Student: The target is a ClpX-type ZB domain-containing protein from Planctomycetota.

Target sequence: MMHRSGIDDNNVQPEDILCDFCGNTAWANDVPCVEGHQGSIICGNCLSVAYCELVLAKEGEPTEEKCRMCLENREEPVWNGAIEPIASICRRCTKQSSAVLNKSKQWDWSKPTA

Starting antibody Fv, numbered sequentially along each chain: VH: EVQLVQSGAEVKKPGASVKVSCKASGYTFTRYKMYWVRQAPGQGLEWIGEIYPKSGTTNFNEKFKSRATLTVDTSTSTAYLELSSLRSEDTAVYYCARFQFRSYWGQGTLVTVSS VL: DIQMTQSPSSLSASVGDRVTITCKASQNIALLLAWFQQKPGKAPKGLIRSAFLLDSGVPSRFSGSGSGTDFTLTISSLQPEDFATYYCQQYLSRPRTFGQGTKVEIK

Here is the predicted structure of the unmutated complex.
């Protein structure tokens, strides 16, 4: 889980929690997020990009590192985040996270279409 | 730091072939696709094709498919474009590029085809 | 093939102006659009990918927006180093295709 620098680990506020892939504050500005294993977080904006690239375009890069969301290495292309340290998300987690947000009645988020 | 360094300019006659090299450094060569793009003098950009270095898989713009060959040498982290049966309209600057995550371009290789 | 059409083909502007360049795809490309800058005699430079994600080191005066078929590159306050030709490029499907370019010239 990614936090702002200099916080007290015993007093983490919602605004201190960041998207692992872009570093923006999680759940800010009406942008939903999905939580994965060990407190990993992908925001809806990053998820839209990952879905476009991995699912619609069938693009992405191989990786030697585990998917940040499920901690598995599936030997298939991933989407890499925009900040250091680079986080990767696999196609399966991209689809699963997108299904969660697409079905949610709390958020006005939908899967990208082409 | 990521760098793509291309081979030098070429002058060719119609009907000949040219092979342009692109040496990559500063990243894991097999992790990213290499794209080839060209630009005729005073013109826009035209995608030639792409190669995935790990598998050798290629995809081509149909316009070039019969004349273009894309290869890699993973031991030297070098990609190659070979274009055969050259015509005067193939005169262009040829670029290698890596677009994914961040965009990096080679410096370009001018290929001049003239009789 | 997906055709990419840029508007305008060229424009003249002064330092400090807000500049807007549009790019239209012949079919829905979702967010799979990139913007590039090219100065004479130089290789193109990536500005934006995924319609709105700035490449590292790109000044914040550059922004991208749009989805589907209509996309916009905006330079909020034109600087002397921004006089160049700008290209959009779709990467949803093969062949990858570029717009014809928009030349931004000093007035």
């Amino acid at each position: 889980m990614m936090h702002r620098s200099g916080i007290d680990d015993n007093n983490v506020q919602p605004e201190d929690i960041l998207c692992d892939f872009c570093g923006n504050t999680a759940w800010a500005n009406d942008v939903p997020c999905v939580e994965g294993h060990q407190g990993s977080i992908i925001c809806g904006n990053c998820l839209s990009v990952a879905y476009c690239e991995l699912v619609l375009a069938k693009e992405g890069e191989p990786t030697e590192e585990k998917c940040r969301m499920c901690l598995e290495n599936r030997e298939e292309p991933v989407w890499n985040g925009a900040i250091e340290p680079i986080a990767s998300i696999c196609r399966r987690c991209t689809k699963q996270s997108s299904a969660v947000l697409n079905k949610s009645k709390q958020w006005d988020w939908s899967k990208p279409t082409a | 730091e990521v760098q793509l360094v291309q081979s030098g300019a070429e002058v060719k006659k119609p009907g000949a072939s040219v092979k342009v090299s692109c040496k990559a450094s500063g990243y894991t060569f097999t992790r990213y696709k290499m794209y080839w793009v060209r630009q005729a003098p005073g013109q826009g950009l035209e995608w030639i094709g792409e190669i995935y270095p790990k598998s050798g898989t290629t995809n081509f713009n149909e316009k070039f498919k019969s004349r273009a060959t894309l290869t890699v040498d993973t031991s030297t982290s070098t990609a190659y474009l070979e274009l055969s049966s050259l015509r005067s309209e193939d005169t262009a600057v040829y670029y290698c590029a890596r677009f994914q995550f961040r965009s990096y371009w080679g410096q370009g290789t001018l290929v001049t085809v003239s009789s | 093939d997906i055709q990419m059409t840029q508007s305008p083909s060229s424009l003249s502007a002064s330092v400090g102006d807000r500049v807007t360049i549009t790019c239209k795809a012949s079919q829905n490309i979702a967010l799979l659009l990139a913007w590039f800058q090219q100065k004479p005699g130089k290789a193109p430079k990536g500005l934006i990918r995924s319609a709105f994600l700035l490449d590292s080191g790109v000044p914040s005066r550059f922004s991208g927006s749009g989805s589907g078929t209509d996309f916009t590159l905006t330079i909020s306050s034109l600087q002397p180093e921004d006089f160049a030709t700008y290209y959009c490029q779709q990467y949803l499907s093969r062949p990858r295709t570029f717009g014809q370019g928009t030349k931004v010239e000093i007035k």

Tutor: All structures and outcomes here are computed predictions, untested by experiment.

Student: The first step is heavy-chain Q100G, where the CDR-H3 glutamine rests against target Glu61. Predict the consequence for target engagement.

Tutor: Probably stronger engagement, so this becomes the parent, the design that further mutations build on. Gly100 only grazes Glu61, but light-chain Tyr91 gains a hydrogen bond to target Glu53. Removing the side chain may let neighbouring loops settle better.

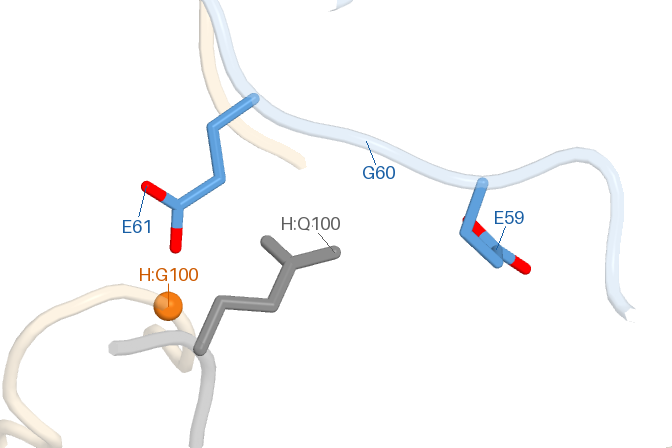
Heavy-chain Q100G near target Glu59 to Glu61, with the old side chain gray, the new orange and target residues blue. Throughout, dashed lines are the polar contacts of just the one model drawn; a bond that most other predictions lack is treated as absent in the text.

Student: Light-chain Arg96, in CDR-L3, forms a salt bridge with target Glu59. What is the expected effect of R96H?

Tutor: Essentially none is expected, and the parent stays. Histidine hardly reaches Glu59, which suggests this bridge is dispensable.

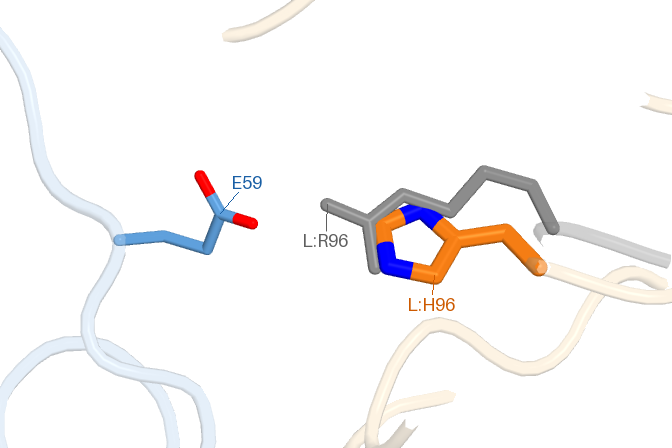
Light-chain R96H beside target Glu59.

Student: Heavy-chain Arg31, in CDR-H1, lies against target Pro62, while light-chain Asp55, in CDR-L2, has no lasting contact. With R31K and D55Q, is binding tightened or loosened?

Tutor: Tightened, by the look of the prediction, and both carry forward. Lys31 keeps Pro62 and adds a salt bridge to target Glu64, while heavy-chain Phe101 picks up target Asn80. Gln55 remains uninvolved, so the new charge pair is the likelier cause, though neither mutation appears alone.

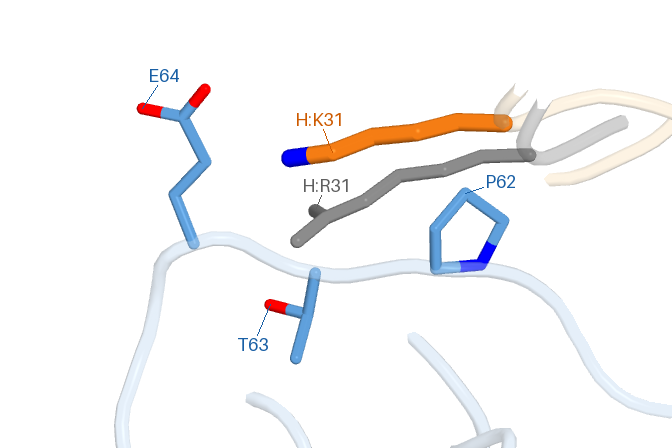
Heavy-chain R31K beside target Pro62, Thr63 and Glu64.

Student: Any binding penalty from heavy-chain G100S and F101G with light-chain L31G and L92N? Gly100 grazes target Glu61, and Phe101 covers target Asn80, Gly81, Ala82, Glu84 and Ile86. Leu31 meets target Ser48, Val49 and Cys52, and Leu92 meets target Leu56 and Ala114.

Tutor: Yes, a large predicted penalty, so the parent stays. Ser100 touches Glu61, but Gly101 retains only a backbone hydrogen bond to it, Gly31 just brushes Val49, and Asn92 disengages. The pose shifts, and light-chain Asn28 loses target Thr113 and Ala114. Stripping three hydrophobic side chains probably removes too much packing.

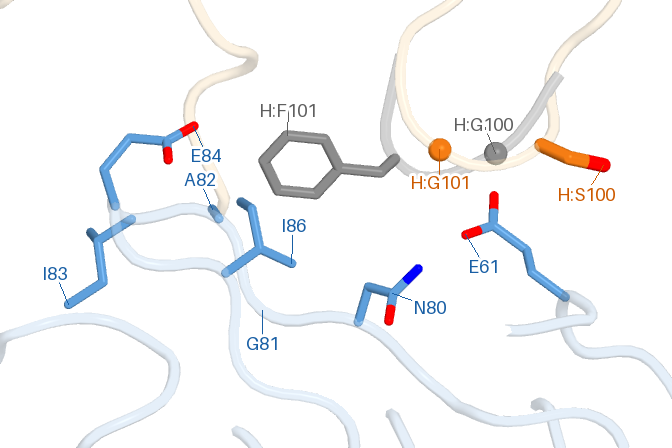
Heavy-chain F101G and G100S with target Glu61 and the Asn80 to Ile86 region.

Student: Predict the consequence of heavy-chain F101K alone, replacing the ring on that same patch.

Tutor: Probably weaker engagement, so it is dropped. Lysine forms a salt bridge with target Glu61 and touches Asn80, but leaves the rest of the patch. Light-chain contacts with target Val49, Leu56 and Ala57 also go. In this parent, the charge pair apparently cannot repay the lost packing.

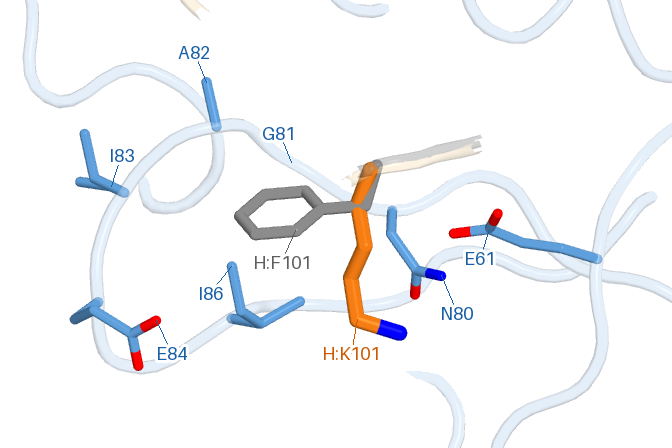
Heavy-chain F101K with target Glu61 and the Asn80 to Ile86 region.

Student: Light-chain Arg94, in CDR-L3, also pairs with target Glu59. What is the expected effect of R94K?

Tutor: Expected to have little effect, and the parent stands. Lysine scarcely contacts Glu59, so this bridge also seems individually expendable.

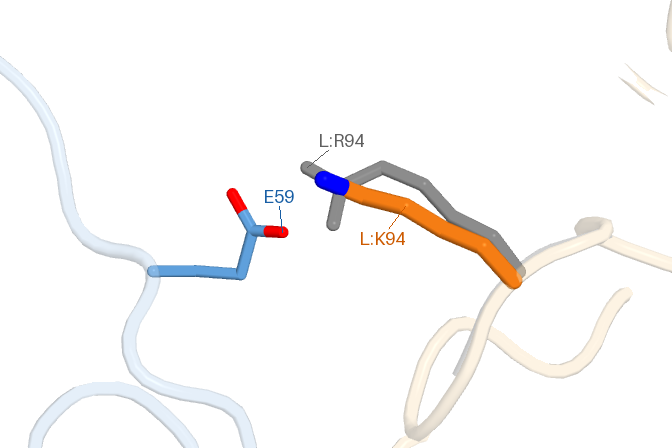
Light-chain R94K beside target Glu59.

Student: With light-chain R96W replacing the other arginine bridging to target Glu59, is binding tightened or loosened?

Tutor: Seemingly neither, as modelled, so arginine stays. Tryptophan only skims Glu59, whose charge may be adequately met by other basic residues.

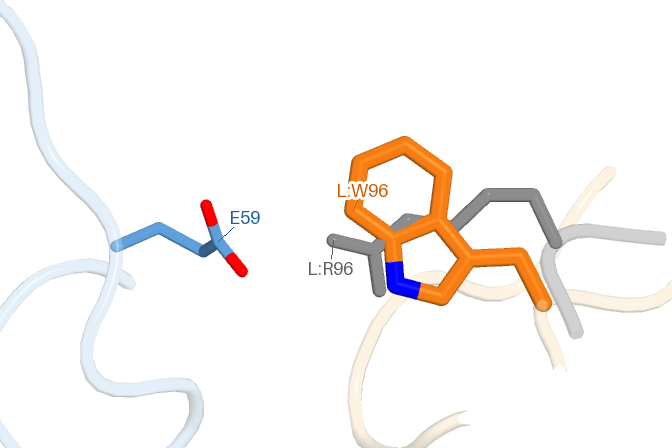
Light-chain R96W beside target Glu59.

Student: Any penalty from heavy-chain K33N with light-chain L32F? Lys33 bridges to target Glu59, and Leu32, in CDR-L1, sits on the target helix at Cys52, Glu53 and Ala57.

Tutor: Yes, a severe predicted penalty, and both are discarded. No reliable pose emerges, so contacts cannot explain it. The ring might crowd the helix, but the lost charge could also matter.

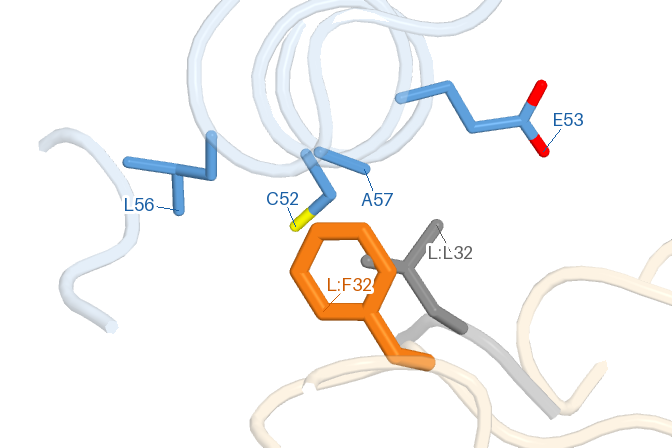
Light-chain L32F with target Cys52, Glu53, Leu56 and Ala57.

Student: Predict the consequence of heavy-chain F99E and F101K with light-chain S93E and R96W. Phe99 and Ser93 have no stable contacts, Phe101 covers the target's Asn80 patch, and Arg96 pairs with target Glu59.

Tutor: Probably stronger engagement, and all four enter the parent. Lys101 lies against target Glu61, keeps the backbone hydrogen bond to it, and bonds to the backbone of target Gly81. Trp96 now rests on Glu59, and light-chain Arg49 gains a salt bridge to target Glu53. Glu93 makes no steady contact.

However, Glu99 sits near the like-charged Glu59, and heavy-chain Lys33 and Arg102 lose their bridges to target Glu59 and Glu84. Since F101K alone is unfavorable and R96W neutral, the gain seems to depend on the new glutamates or on the combination.

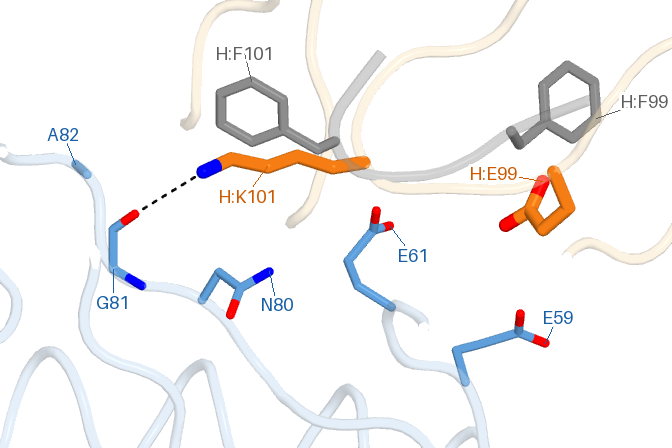
Heavy-chain F101K and F99E near target Glu59, Glu61 and Gly81, with the old binder laid onto the new pose.

Student: What is the expected effect of heavy-chain R102N with light-chain R94K? Arg102 now lacks a steady partner, and Arg94 still bridges to target Glu59.

Tutor: No real change is expected, so neither is kept. Asn102 is likewise unengaged, and Lys94 preserves the bridge, presumably making it an even exchange.

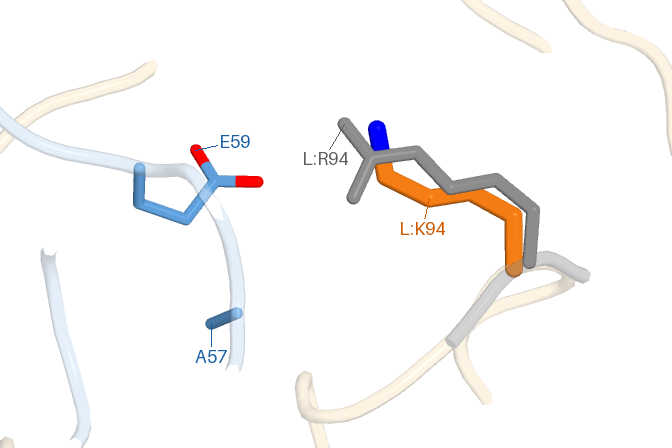
Light-chain R94K beside target Ala57 and Glu59.

Student: With heavy-chain G100K and K101Y plus light-chain A30Y and R94K, is binding tightened or loosened? On the target, Gly100 grazes Glu61, Lys101 holds Glu61 and Gly81, Ala30 brushes Cys52, Leu56, Thr113 and Ala114, and Arg94 pairs with Glu59.

Tutor: Greatly loosened, in the prediction, so the parent stays. Lys100 bridges to target Glu53 and Tyr30 packs against Cys52, Leu56 and Ala114. But the pose moves, Tyr101 loses the hydrogen bonds, Lys94 disengages, and light-chain Asn28 releases Thr113. The added bulk may push the antibody off its existing contacts.

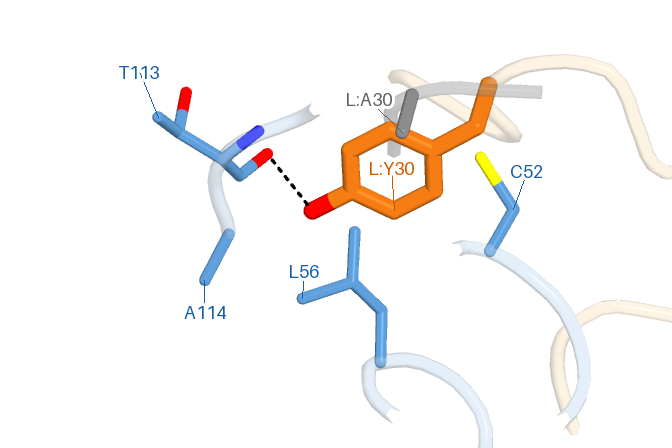
Light-chain A30Y with target Cys52, Leu56, Thr113 and Ala114.

Student: Any penalty from light-chain R94K alone in this parent, given the arginine's bridge to target Glu59?

Tutor: None predicted, and no bonus either, so arginine remains. Lysine keeps the bridge, suggesting either positive side chain serves.

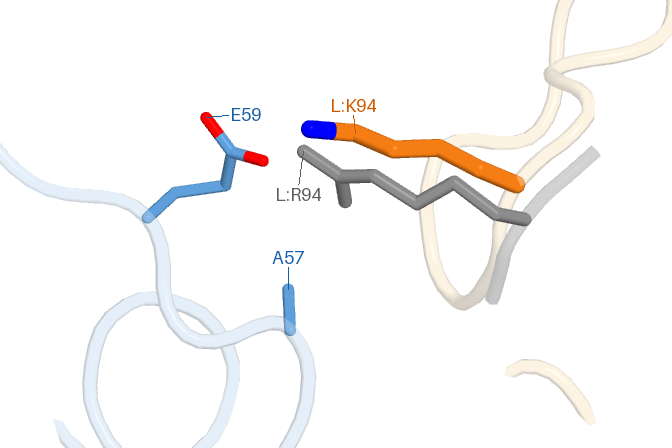
Light-chain R94K near target Ala57 and Glu59.

Student: Light-chain Leu32 nestles against target Cys52, Glu53, Leu56 and Ala57. Predict the consequence of L32R.

Tutor: Probably much weaker engagement, so leucine stays. There is no trustworthy pose to inspect, but a long, charged side chain plausibly fits this mostly nonpolar spot badly, despite Glu53.

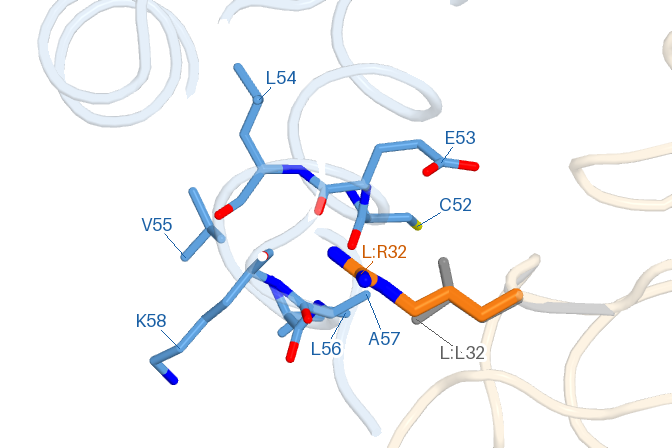
Light-chain L32R against target Cys52 to Lys58, with the variant laid onto the parent's pose.

Student: What is the expected effect of light-chain L32F and F52L? Leu32 occupies that same spot, and Phe52, in CDR-L2, leans on target Val49.

Tutor: Expected to diminish binding sharply, and the parent is retained. Again no dependable pose forms. Both designs containing L32F fare this way, which hints at crowding, although neither isolates it.

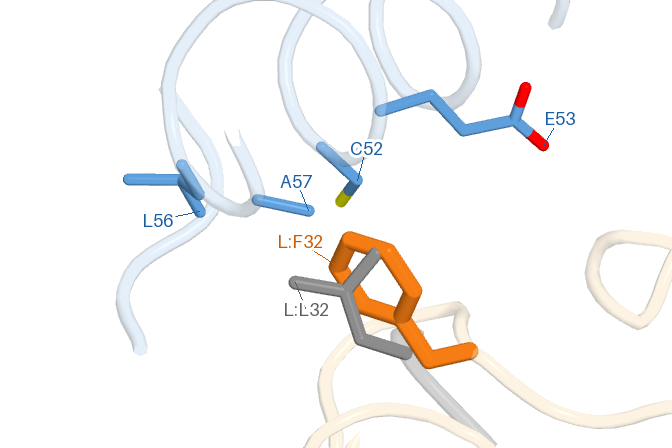
Light-chain L32F beside target Cys52, Glu53, Leu56 and Ala57.

Student: With heavy-chain G100L and K101R plus light-chain L32V and R94K, is binding tightened or loosened? On the target, Gly100 grazes Glu61, Lys101 holds Glu61 and Gly81, Leu32 covers the helix, and Arg94 pairs with Glu59.

Tutor: Loosened, as modelled, so none carries forward. Leu100 and Arg101 make no steady contact, and Val32 reaches only target Cys52, though Lys94 keeps the bridge. Reduced contact from both CDR-H3 and CDR-L1 probably contributes.

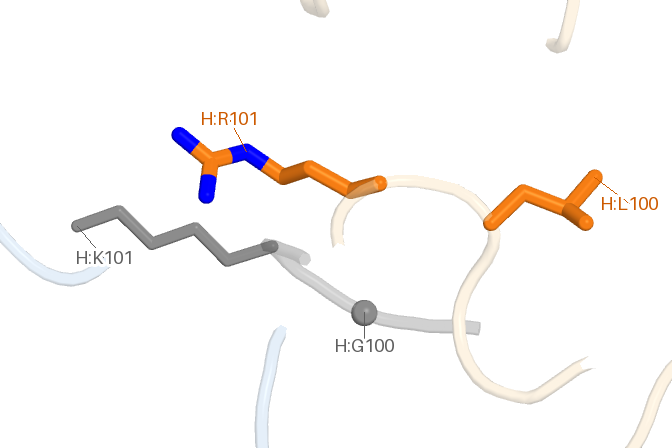
Heavy-chain K101R and G100L, with the old binder laid onto the new pose.

Student: Which design is best overall?

Tutor: The one with heavy-chain R31K, F99E, Q100G and F101K and light-chain D55Q, S93E and R96W. It is predicted to bind far better than the start, with a confidently modelled interface.

Its sequence: VH: EVQLVQSGAEVKKPGASVKVSCKASGYTFTKYKMYWVRQAPGQGLEWIGEIYPKSGTTNFNEKFKSRATLTVDTSTSTAYLELSSLRSEDTAVYYCAREGKRSYWGQGTLVTVSS VL: DIQMTQSPSSLSASVGDRVTITCKASQNIALLLAWFQQKPGKAPKGLIRSAFLLQSGVPSRFSGSGSGTDFTLTISSLQPEDFATYYCQQYLERPWTFGQGTKVEIK

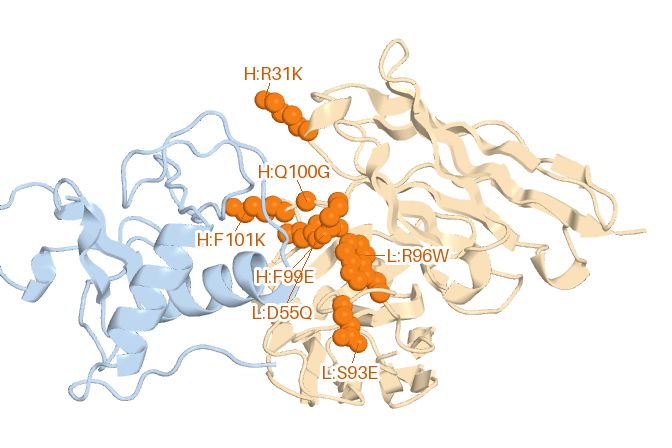
The final complex, with the target pale blue, the binder pale orange and mutated side chains as orange spheres.

Student: What does this target want from a binder?

Tutor: The predictions favor hydrophobic packing along the target helix from Val49 to Ala57, supplied by light-chain Leu31, Phe52, Leu92 and especially Leu32. Light-chain Arg49, Ser50 and Tyr91 give target Glu53 polar partners, while light-chain Asn28 bonds to the backbone of target Thr113.

On the heavy chain, they favor glycine at 100, lysine at 31 facing target Glu64, and lysine at 101 between target Glu61 and Gly81, the last only with its accompanying mutations. Light-chain positions 94 and 96, facing target Glu59, are more tolerant.

They disfavor arginine, and probably an aromatic ring, at light-chain 32, along with stripping several hydrophobic contacts at once or adding bulk that displaces the pose.